# Shaping a minibinder against the ferric uptake regulation protein

The binder covers a mixed surface on the ferric uptake regulation protein. Helices present nonpolar side chains beside positively charged ones, and a loop rich in glycine and acidic residues adjoins a stretch of strand.

Target sequence: MAKPIMQRLQAQGVRLTDQRRTIAAVLEDADDHPDVEELHARANARDARISLATVYRTVKLFQEAGILDRLEFGDGRARFEDSQRAHHDHLIDMDTGEVIEFIDPDIEALQEKIARRLGYRLEGHRLELLGRKIKD

The minibinder has 83 residues, forming two helices joined by an acidic loop.

Starting sequence: RRELERIYRLYRRIERALWQEQDRQAMRVVERYDRRNERDDDDDDDDDDDEDRELREILRNYRRRFERLKREMERQMRELERQ

Structure prediction before any mutation:
Amino acid sequence: MAKPIMQRLQAQGVRLTDQRRTIAAVLEDADDHPDVEELHARANARDARISLATVYRTVKLFQEAGILDRLEFGDGRARFEDSQRAHHDHLIDMDTGEVIEFIDPDIEALQEKIARRLGYRLEGHRLELLGRKIKD
Amino acid sequence: RRELERIYRLYRRIERALWQEQDRQAMRVVERYDRRNERDDDDDDDDDDDEDRELREILRNYRRRFERLKREMERQMRELERQ
Repeated sequence: MAKPIMQRLQAQGVRLTDQRRTIAAVLEDADDHPDVEELHARANARDARISLATVYRTVKLFQEAGILDRLEFGDGRARFEDSQRAHHDHLIDMDTGEVIEFIDPDIEALQEKIARRLGYRLEGHRLELLGRKIKD
Repeated sequence: RRELERIYRLYRRIERALWQEQDRQAMRVVERYDRRNERDDDDDDDDDDDEDRELREILRNYRRRFERLKREMERQMRELERQ
């Protein structure tokens, strides 16, 4: 059971201003991978005082605290997700650009086996599959 | 068919580079204002206005680049599909 982002930020010693609390709540509620502009729009809707600069500064702070991971999908846009969200790999639909998240334990086990055979403890990976929808 | 995929991959690479450059430029602005303010808090409205103006100008500049890139890609793909 993952602890809320706000609790993890407090455990890391991050001072939680009202604006940082709002941004953390937006990130907690997100079920997608927003970029900075999307985060700003959602945060600003809750508190109009939240500026674009505040969002940039806040995501940097949360990344440095290890709470937020920065992702780059096929278009290169920096997007953000909770670092304790379940690990996902990505399948990109080449026709639409949609991103489908998946987890496959067999792939993960193989990756660890390969790393161990090479003398390494696997600390992470990134896998992107490119494909087109199969026609039924 | 192969040419369409090559065009797609090329434009994705350029798009990726533009996003990365935008991100780097935006972070340079943020870091410059952090040095000027030192130990900032969340209550610095005057600096935020200037900082936001610079950030919005960066975003506006790159939006124009993205729009131009998209138009060029669409044109090349349309031209190829008519062959």

All structures and shifts in binding described here come from computation, not measurement. Each variant is built from the parent, the best design so far, and compared with it. Target residues are always marked as such, and all others belong to the binder.

## The target's helical patch and its surroundings

Where p.Ala26Ser, p.Glu31Met and p.Leu55Trp are made together, predicted affinity slips. In the parent, Ala26 rests on target Tyr56, Leu55 covers target Leu52, Ala53 and Tyr56, and Glu31 has no lasting partner. The variant cannot be placed reliably on the target. Tryptophan may crowd the patch, or serine may be too polar for it, but the effects cannot be separated.

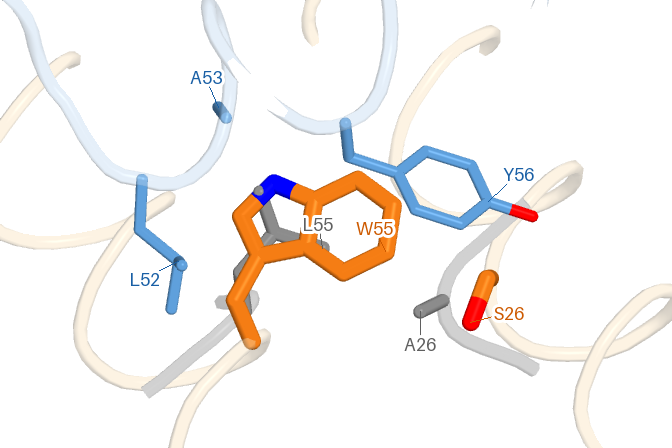
Changes p.Leu55Trp and p.Ala26Ser, with old side chains in gray, new ones in orange, and target Leu52, Ala53 and Tyr56 in blue. Dashes in these pictures mark polar contacts in a single prediction; some don't hold up in repeat predictions, and the text doesn't count them.

Modeling suggests that, upon p.Asp42Asn, the binder retains its affinity. Asp42, in the connecting loop, lies against target Thr17, whereas the neutral asparagine finds no regular contact. Both the charge and the contact appear dispensable, but a tie does not replace the parent.

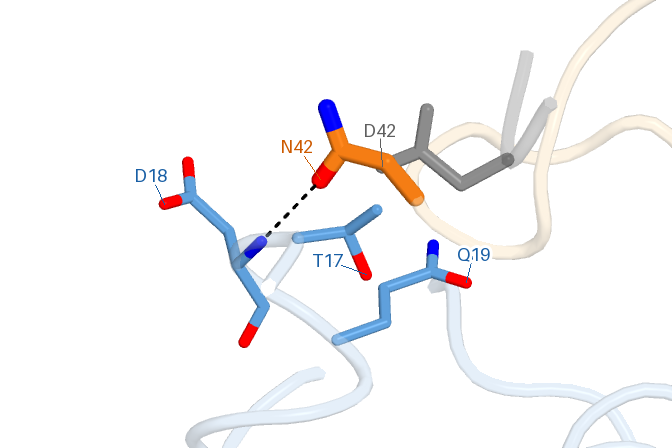
Change p.Asp42Asn, with target Thr17, Asp18 and Gln19.

After p.Glu51Arg and p.Leu59Lys, both in the second helix, the binder is expected to bind more loosely. Lys59 keeps leucine's contact with target Glu37 and adds a salt bridge to it. Position 51 still touches target Ala53, but its salt bridge to target Arg57 becomes a meeting of positive charges. That repulsion may outweigh the new pairing.

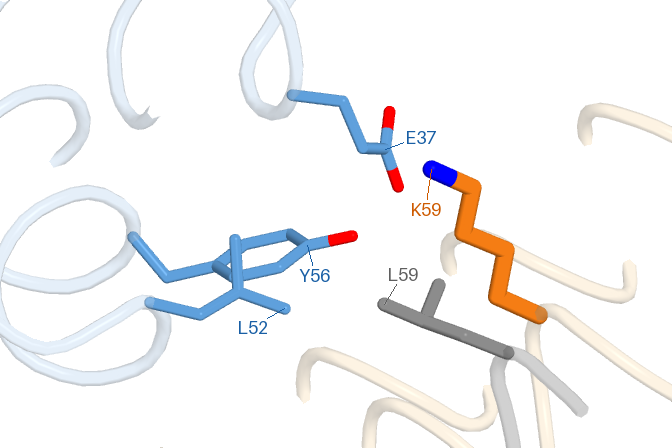
Change p.Leu59Lys, with target Glu37, Leu52 and Tyr56.

Where p.Leu55Thr is made, computed affinity is preserved. Threonine still reaches target Leu52 and Tyr56 but lets go of target Ala53, and Asp52 stops leaning on target Leu52. The site seems to accept a smaller, partly polar side chain, though with no advantage, so leucine stays.

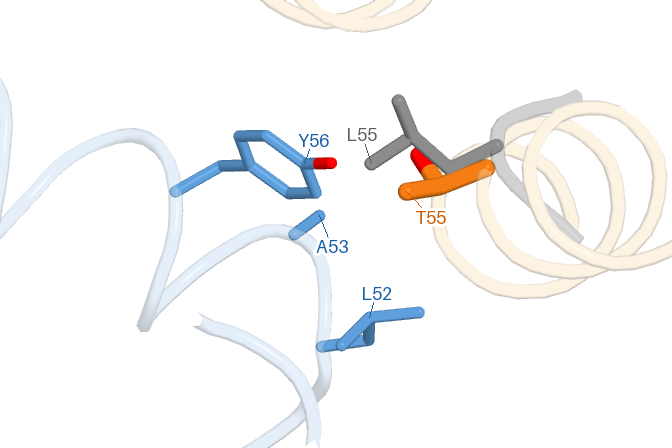
Change p.Leu55Thr, with target Leu52, Ala53 and Tyr56.

Modeling suggests that, upon p.Trp19Glu, p.Val30Asp and p.Leu59Asp, the binder loses much of its affinity. In the parent, Trp19 grazes target Gly76, Val30 lies along target Arg57, and Leu59 meets target Glu37. No dependable complex emerges for the variant. Replacing nonpolar surface with carboxylates plausibly costs packing, and Asp59 could repel target Glu37.

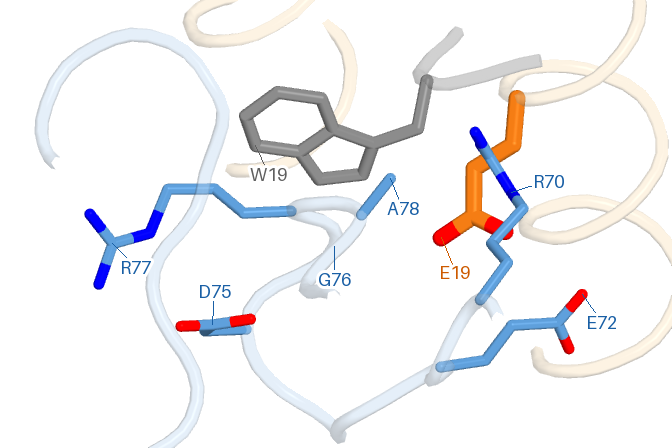
Change p.Trp19Glu, with target Glu72, Asp75, Gly76 and Arg77.

After p.Asp52Trp, the binder is predicted to hold on less tightly. Asp52 touches target Leu52 and hydrogen-bonds to the backbone of target Leu52 and Ala53. These begin a helix, where exposed amide groups welcome an oxygen acceptor. Tryptophan's bulky side chain offers none, which may be why the variant's placement becomes uncertain.

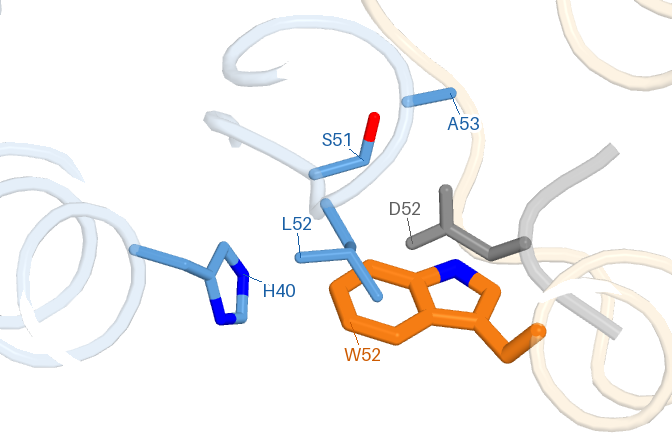
Change p.Asp52Trp, with target His40, Ser51, Leu52 and Ala53.

Where p.Asp23Lys is made, modeled affinity drops. Asp23, in the first helix, has no persistent partner, yet the lysine variant lacks a convincing binding mode. The contacts do not explain this, although the reversed charge might sit poorly near target Arg70.

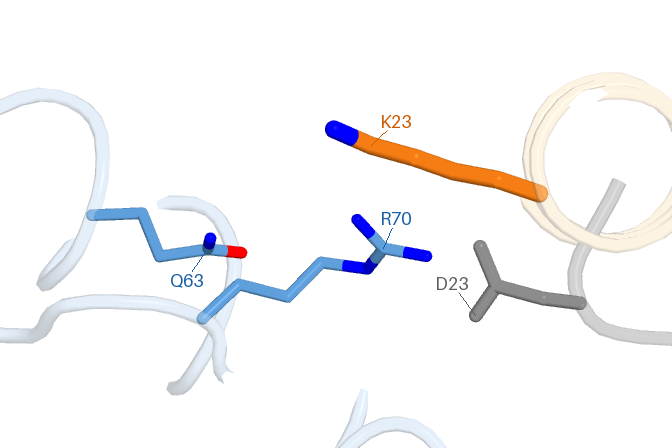
Change p.Asp23Lys, with target Gln63 and Arg70.

Modeling suggests that affinity holds steady upon p.Glu51Gln and p.Leu55Val. Gln51 stays on target Ala53 and replaces the salt bridge to target Arg57 with a hydrogen bond, while the shorter Val55 reaches only target Tyr56. As the binder shifts, Met27 gains that tyrosine too, and Asp52 loses its bond to target Ala53 and its packing against target Leu52. These trades appear to balance.

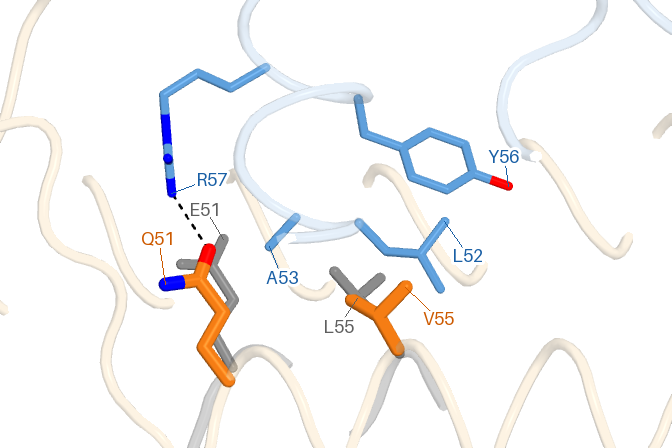
Changes p.Leu55Val and p.Glu51Gln, with target Leu52, Ala53, Tyr56 and Arg57.

After p.Gln20Arg, p.Asp52Leu and p.Leu55Lys, the binder is expected to bind far more loosely. Gln20 has no stable contact to lose, but a leucine side chain cannot make the hydrogen bonds of Asp52, and Lys55 brings charge to a nonpolar patch. Either could be responsible, and there is no trustworthy structure to consult. The starting design remains the parent.

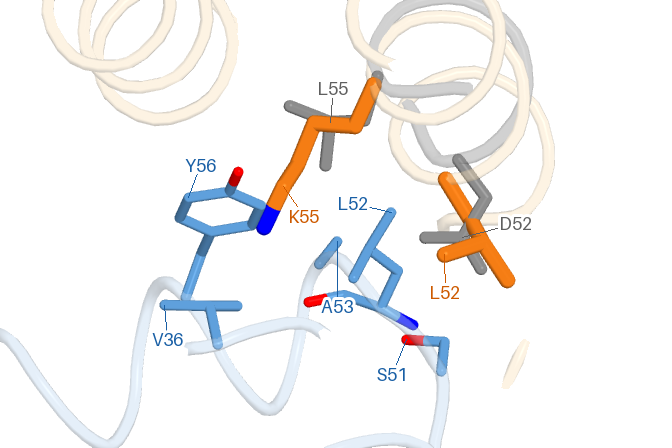
Changes p.Asp52Leu and p.Leu55Lys, laid onto the parent's pose, with target Ser51, Leu52, Ala53 and Tyr56.

## The edge near target Met94 and Leu130

Where p.Met73Lys is made, predicted affinity climbs. Met73, late in the second helix, makes no consistent contact, and lysine only brushes target Met94, too little to explain the gain. This variant becomes the parent. In its model, Trp19 lies against target Gly76 and Arg77 and bonds to the backbone of target Asp75, while Asp52 also touches target Ser51.

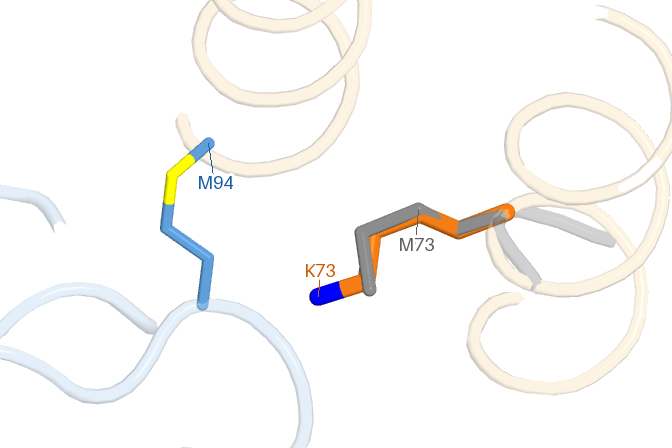
Change p.Met73Lys, with target Met94 and the old binder laid onto the new pose.

Modeling suggests that, upon p.Glu5Trp, the binder keeps about the same affinity. Near the start of the first helix, Glu5 skims target Met94 and Leu130. Tryptophan settles against that leucine, and Arg16 picks up target Gly76. The added nonpolar contact brings no evident benefit and is not carried forward.

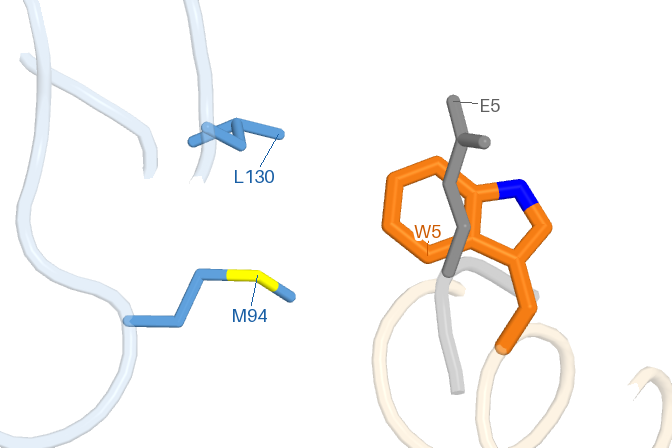
Change p.Glu5Trp, with target Met94 and Leu130.

## Between the helical patch and target Glu72

After p.Trp19Asn and p.Asp52Trp, predicted binding is looser. Asn19 touches target Glu72 in place of tryptophan's loop contacts. Trp52 still meets target Leu52 but makes no bonds to the target backbone, and a new salt bridge from Asp23 to target Lys60 does not compensate. Since p.Asp52Trp is unfavorable alone, it probably contributes here.

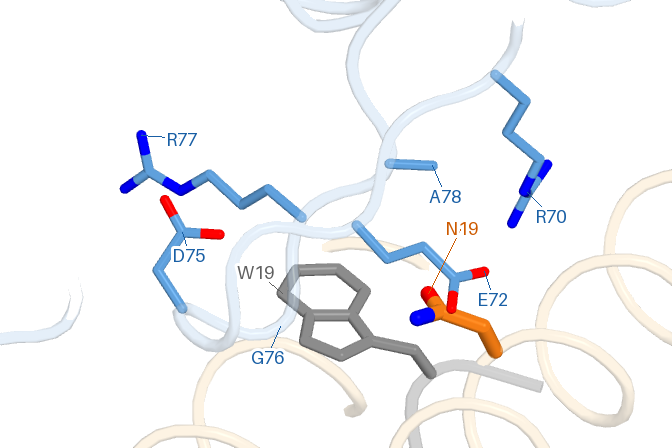
Change p.Trp19Asn, with target Glu72, Asp75, Gly76 and Arg77.

Where p.Met27Gln and p.Asp52Asn are made, computed affinity is maintained. Methionine's packing against target Lys60 dwindles to a glancing touch, and Arg39 approaches the like-charged target Arg57. Asn52 gives up packing but keeps the bonds to the backbone of target Leu52 and Ala53. This suggests that position 52 needs a hydrogen-bond acceptor more than a negative charge.

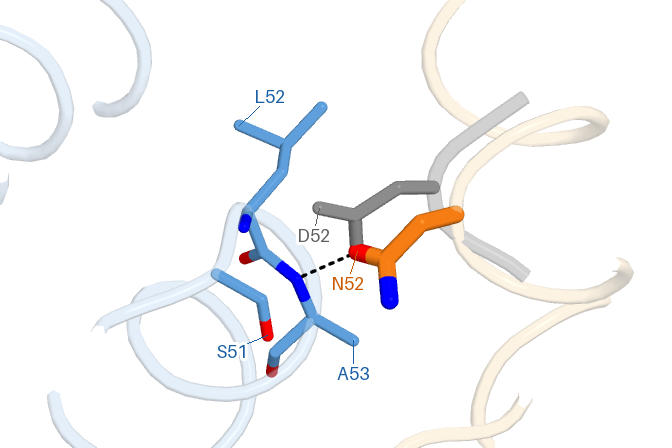
Change p.Asp52Asn, with target Ser51, Leu52 and Ala53.

Modeling suggests that affinity is retained upon p.Glu51Gln and p.Leu55Phe. Phenylalanine covers the same patch as leucine, while Gln51 disengages from target Ala53 and Arg57. The binder moves, so that Asp23 hydrogen-bonds to target Tyr56, Arg56 pairs with target Glu37, and Asp52 loses its bond to target Ala53. Gains may offset losses, and the parent stands.

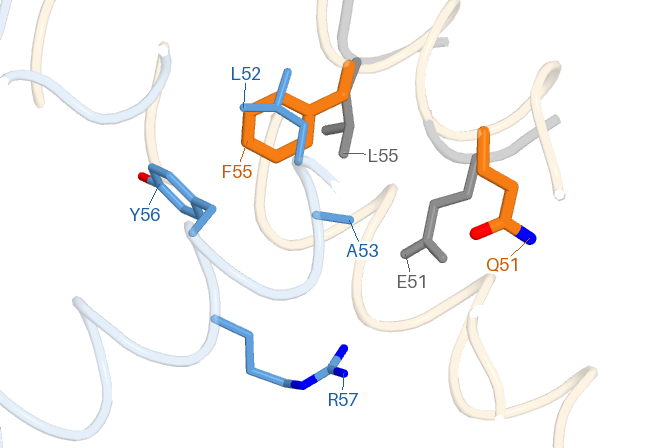
Changes p.Leu55Phe and p.Glu51Gln, with target Leu52, Ala53, Tyr56 and Arg57.

After p.Gln20Arg, p.Val30Leu and p.Asp52Glu, the binder is predicted to bind tighter. Unlike the idle glutamine, Arg20 forms a salt bridge with target Glu72, taking over from Arg16. Leu30 extends valine's contact with target Arg57 to target Ala53 and Tyr56, and its backbone bonds to that arginine. Glu52 preserves the contacts of aspartate.

The binder also resettles, bringing Arg12 and Arg16 into hydrogen bonds with the backbone of target Phe73 and Gly74, respectively, while Met27 leaves target Lys60. Fuller packing and charge pairing may both help, but no single change can take the credit. All three enter the parent.

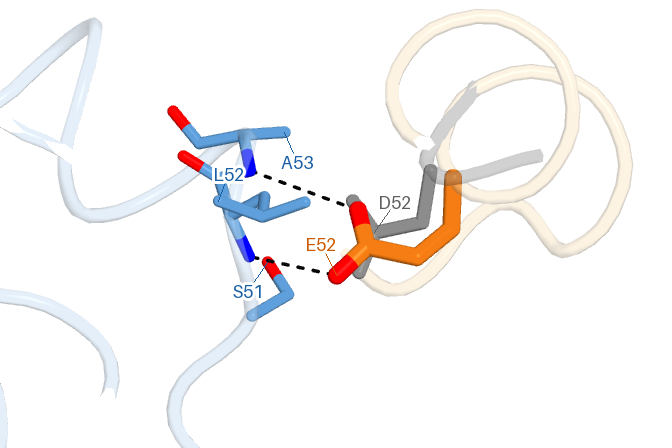
Change p.Asp52Glu, with target Ser51, Leu52 and Ala53.

## The target's glycine-rich loop and the binder's acidic loop

Where p.Arg12Gln, p.Gln22Phe and p.Glu51Asn are made, predicted affinity falls sharply. Arg12 holds the target loop from Phe73 to Asp75 and forms a salt bridge with target Glu128, which glutamine scarcely reaches. Asn51 leaves target Ala53 and loses the bridge to target Arg57, and Arg16 releases target Gly74 and Asp75 as the binder shifts. These losses seem to outweigh firmer packing by Phe22 against target Tyr56 and a new bridge from Arg9 to target Glu128.

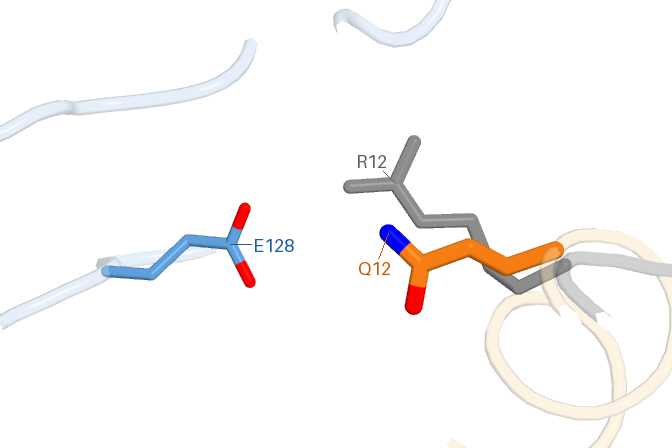
Change p.Arg12Gln, with target Glu128 and the old binder laid onto the new pose.

Modeling suggests that, upon p.Asp42Asn and p.Asp44Glu, affinity stays much the same. In this parent, Asp42 forms salt bridges with target Arg15 and target Arg20, and Asp44 hydrogen-bonds to target Thr17. Neither replacement keeps a partner. These loop contacts seem to contribute little, perhaps because they are mobile and exposed to water. The parent is unchanged.

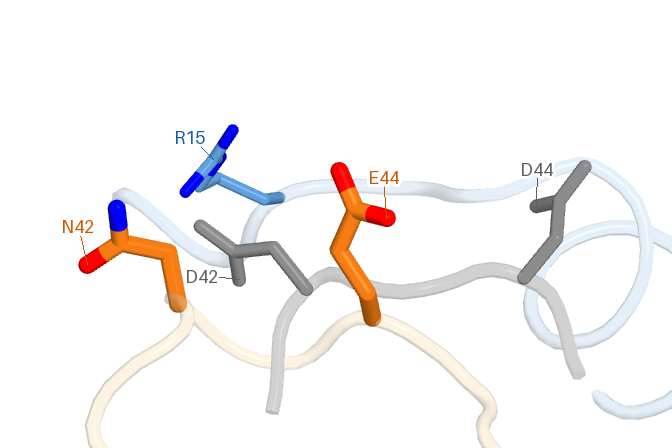
Changes p.Asp42Asn and p.Asp44Glu, with target Arg15 and the old binder laid onto the new pose.

After p.Trp19Glu and p.Glu52Lys, much weaker binding is expected. The parent's Trp19 rests on target Gly76 and Arg77, and Glu52 caps the target helix that begins at Leu52. The variant has no well-defined position on the target. Lysine's side chain cannot accept those hydrogen bonds, and glutamate offers little nonpolar surface, so both sites may suffer.

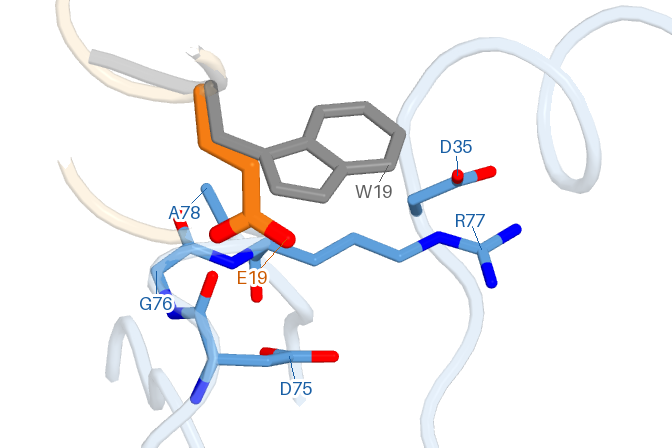
Change p.Trp19Glu, laid onto the parent's pose, with target Asp35, Asp75, Gly76 and Arg77.

Where p.Trp19Leu and p.Ala26Val are made, modeled affinity rises. Leu19 keeps target Arg77 and exchanges target Gly76 for target Glu72, while Val26 offers target Tyr56 a larger nonpolar group than alanine does. In the adjusted pose, Arg12 moves its hydrogen bond from the backbone of target Phe73 to that of target Glu72. Glu15 meets target Gly74 as Arg16 loses its bond there. A closer fit at either changed site could explain the gain, and both changes are kept.

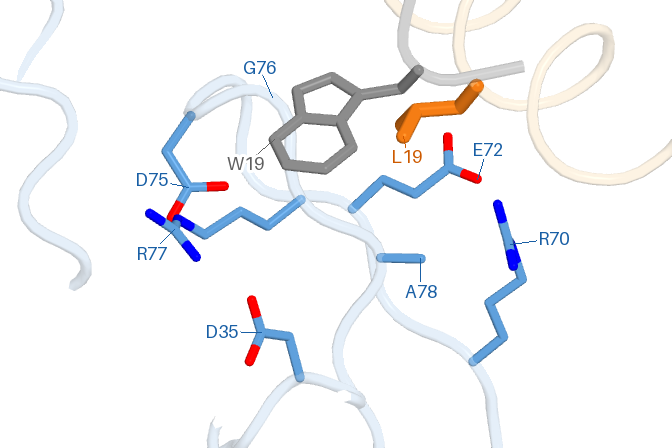
Change p.Trp19Leu, with target Arg70, Glu72, Gly76 and Arg77.

## The interface as a whole

This last variant is the best overall, with predicted binding far better than at the start. It carries p.Trp19Leu, p.Gln20Arg, p.Ala26Val, p.Val30Leu, p.Asp52Glu and p.Met73Lys.

Final sequence: RRELERIYRLYRRIERALLREQDRQVMRVLERYDRRNERDDDDDDDDDDDEERELREILRNYRRRFERLKREKERQMRELERQ

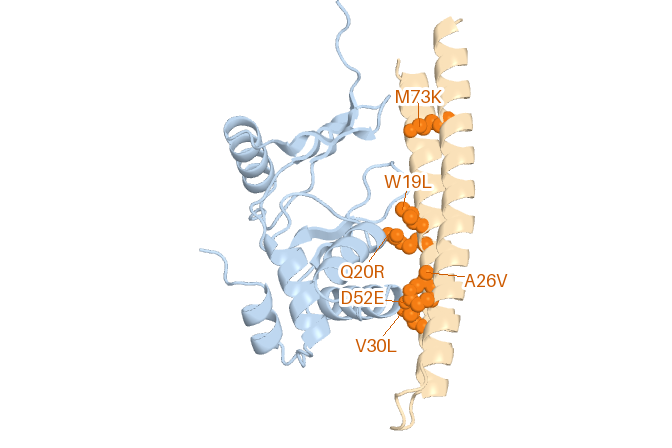
The final complex, with the target in pale blue, the binder in pale orange, and side chains that differ from the start as orange spheres.

On the helical patch, the predictions favor a hydrogen-bond acceptor at binder position 52, facing the backbone of target Leu52 and Ala53. Glutamate, aspartate and asparagine all fill this role. Around it, nonpolar Val26, Leu30 and Leu55 cover target Leu52, Ala53, Tyr56 and Arg57, and position 55 also tolerates threonine, valine or phenylalanine. Asp34 and Glu51 pair with target Arg57, though glutamine is acceptable at 51.

Along the target's glycine-rich loop, the predictions favor a nonpolar residue at 19, leucine in the best design, flanked by positive charges. Arg12 engages the loop backbone and target Glu128, and Arg16 and Arg20 both pair with target Glu72. Nearby, Asp23 complements target Arg70.

The clearest things to avoid, each predicted to weaken binding on its own, are tryptophan at 52 and lysine at 23. Combined changes also cast doubt on leucine or lysine at 52, tryptophan or lysine at 55, arginine at 51, acids at 19, 30 and 59, and the removal of Arg12. Added bulk at 5 and the loop contacts at 42 and 44 make little computed difference.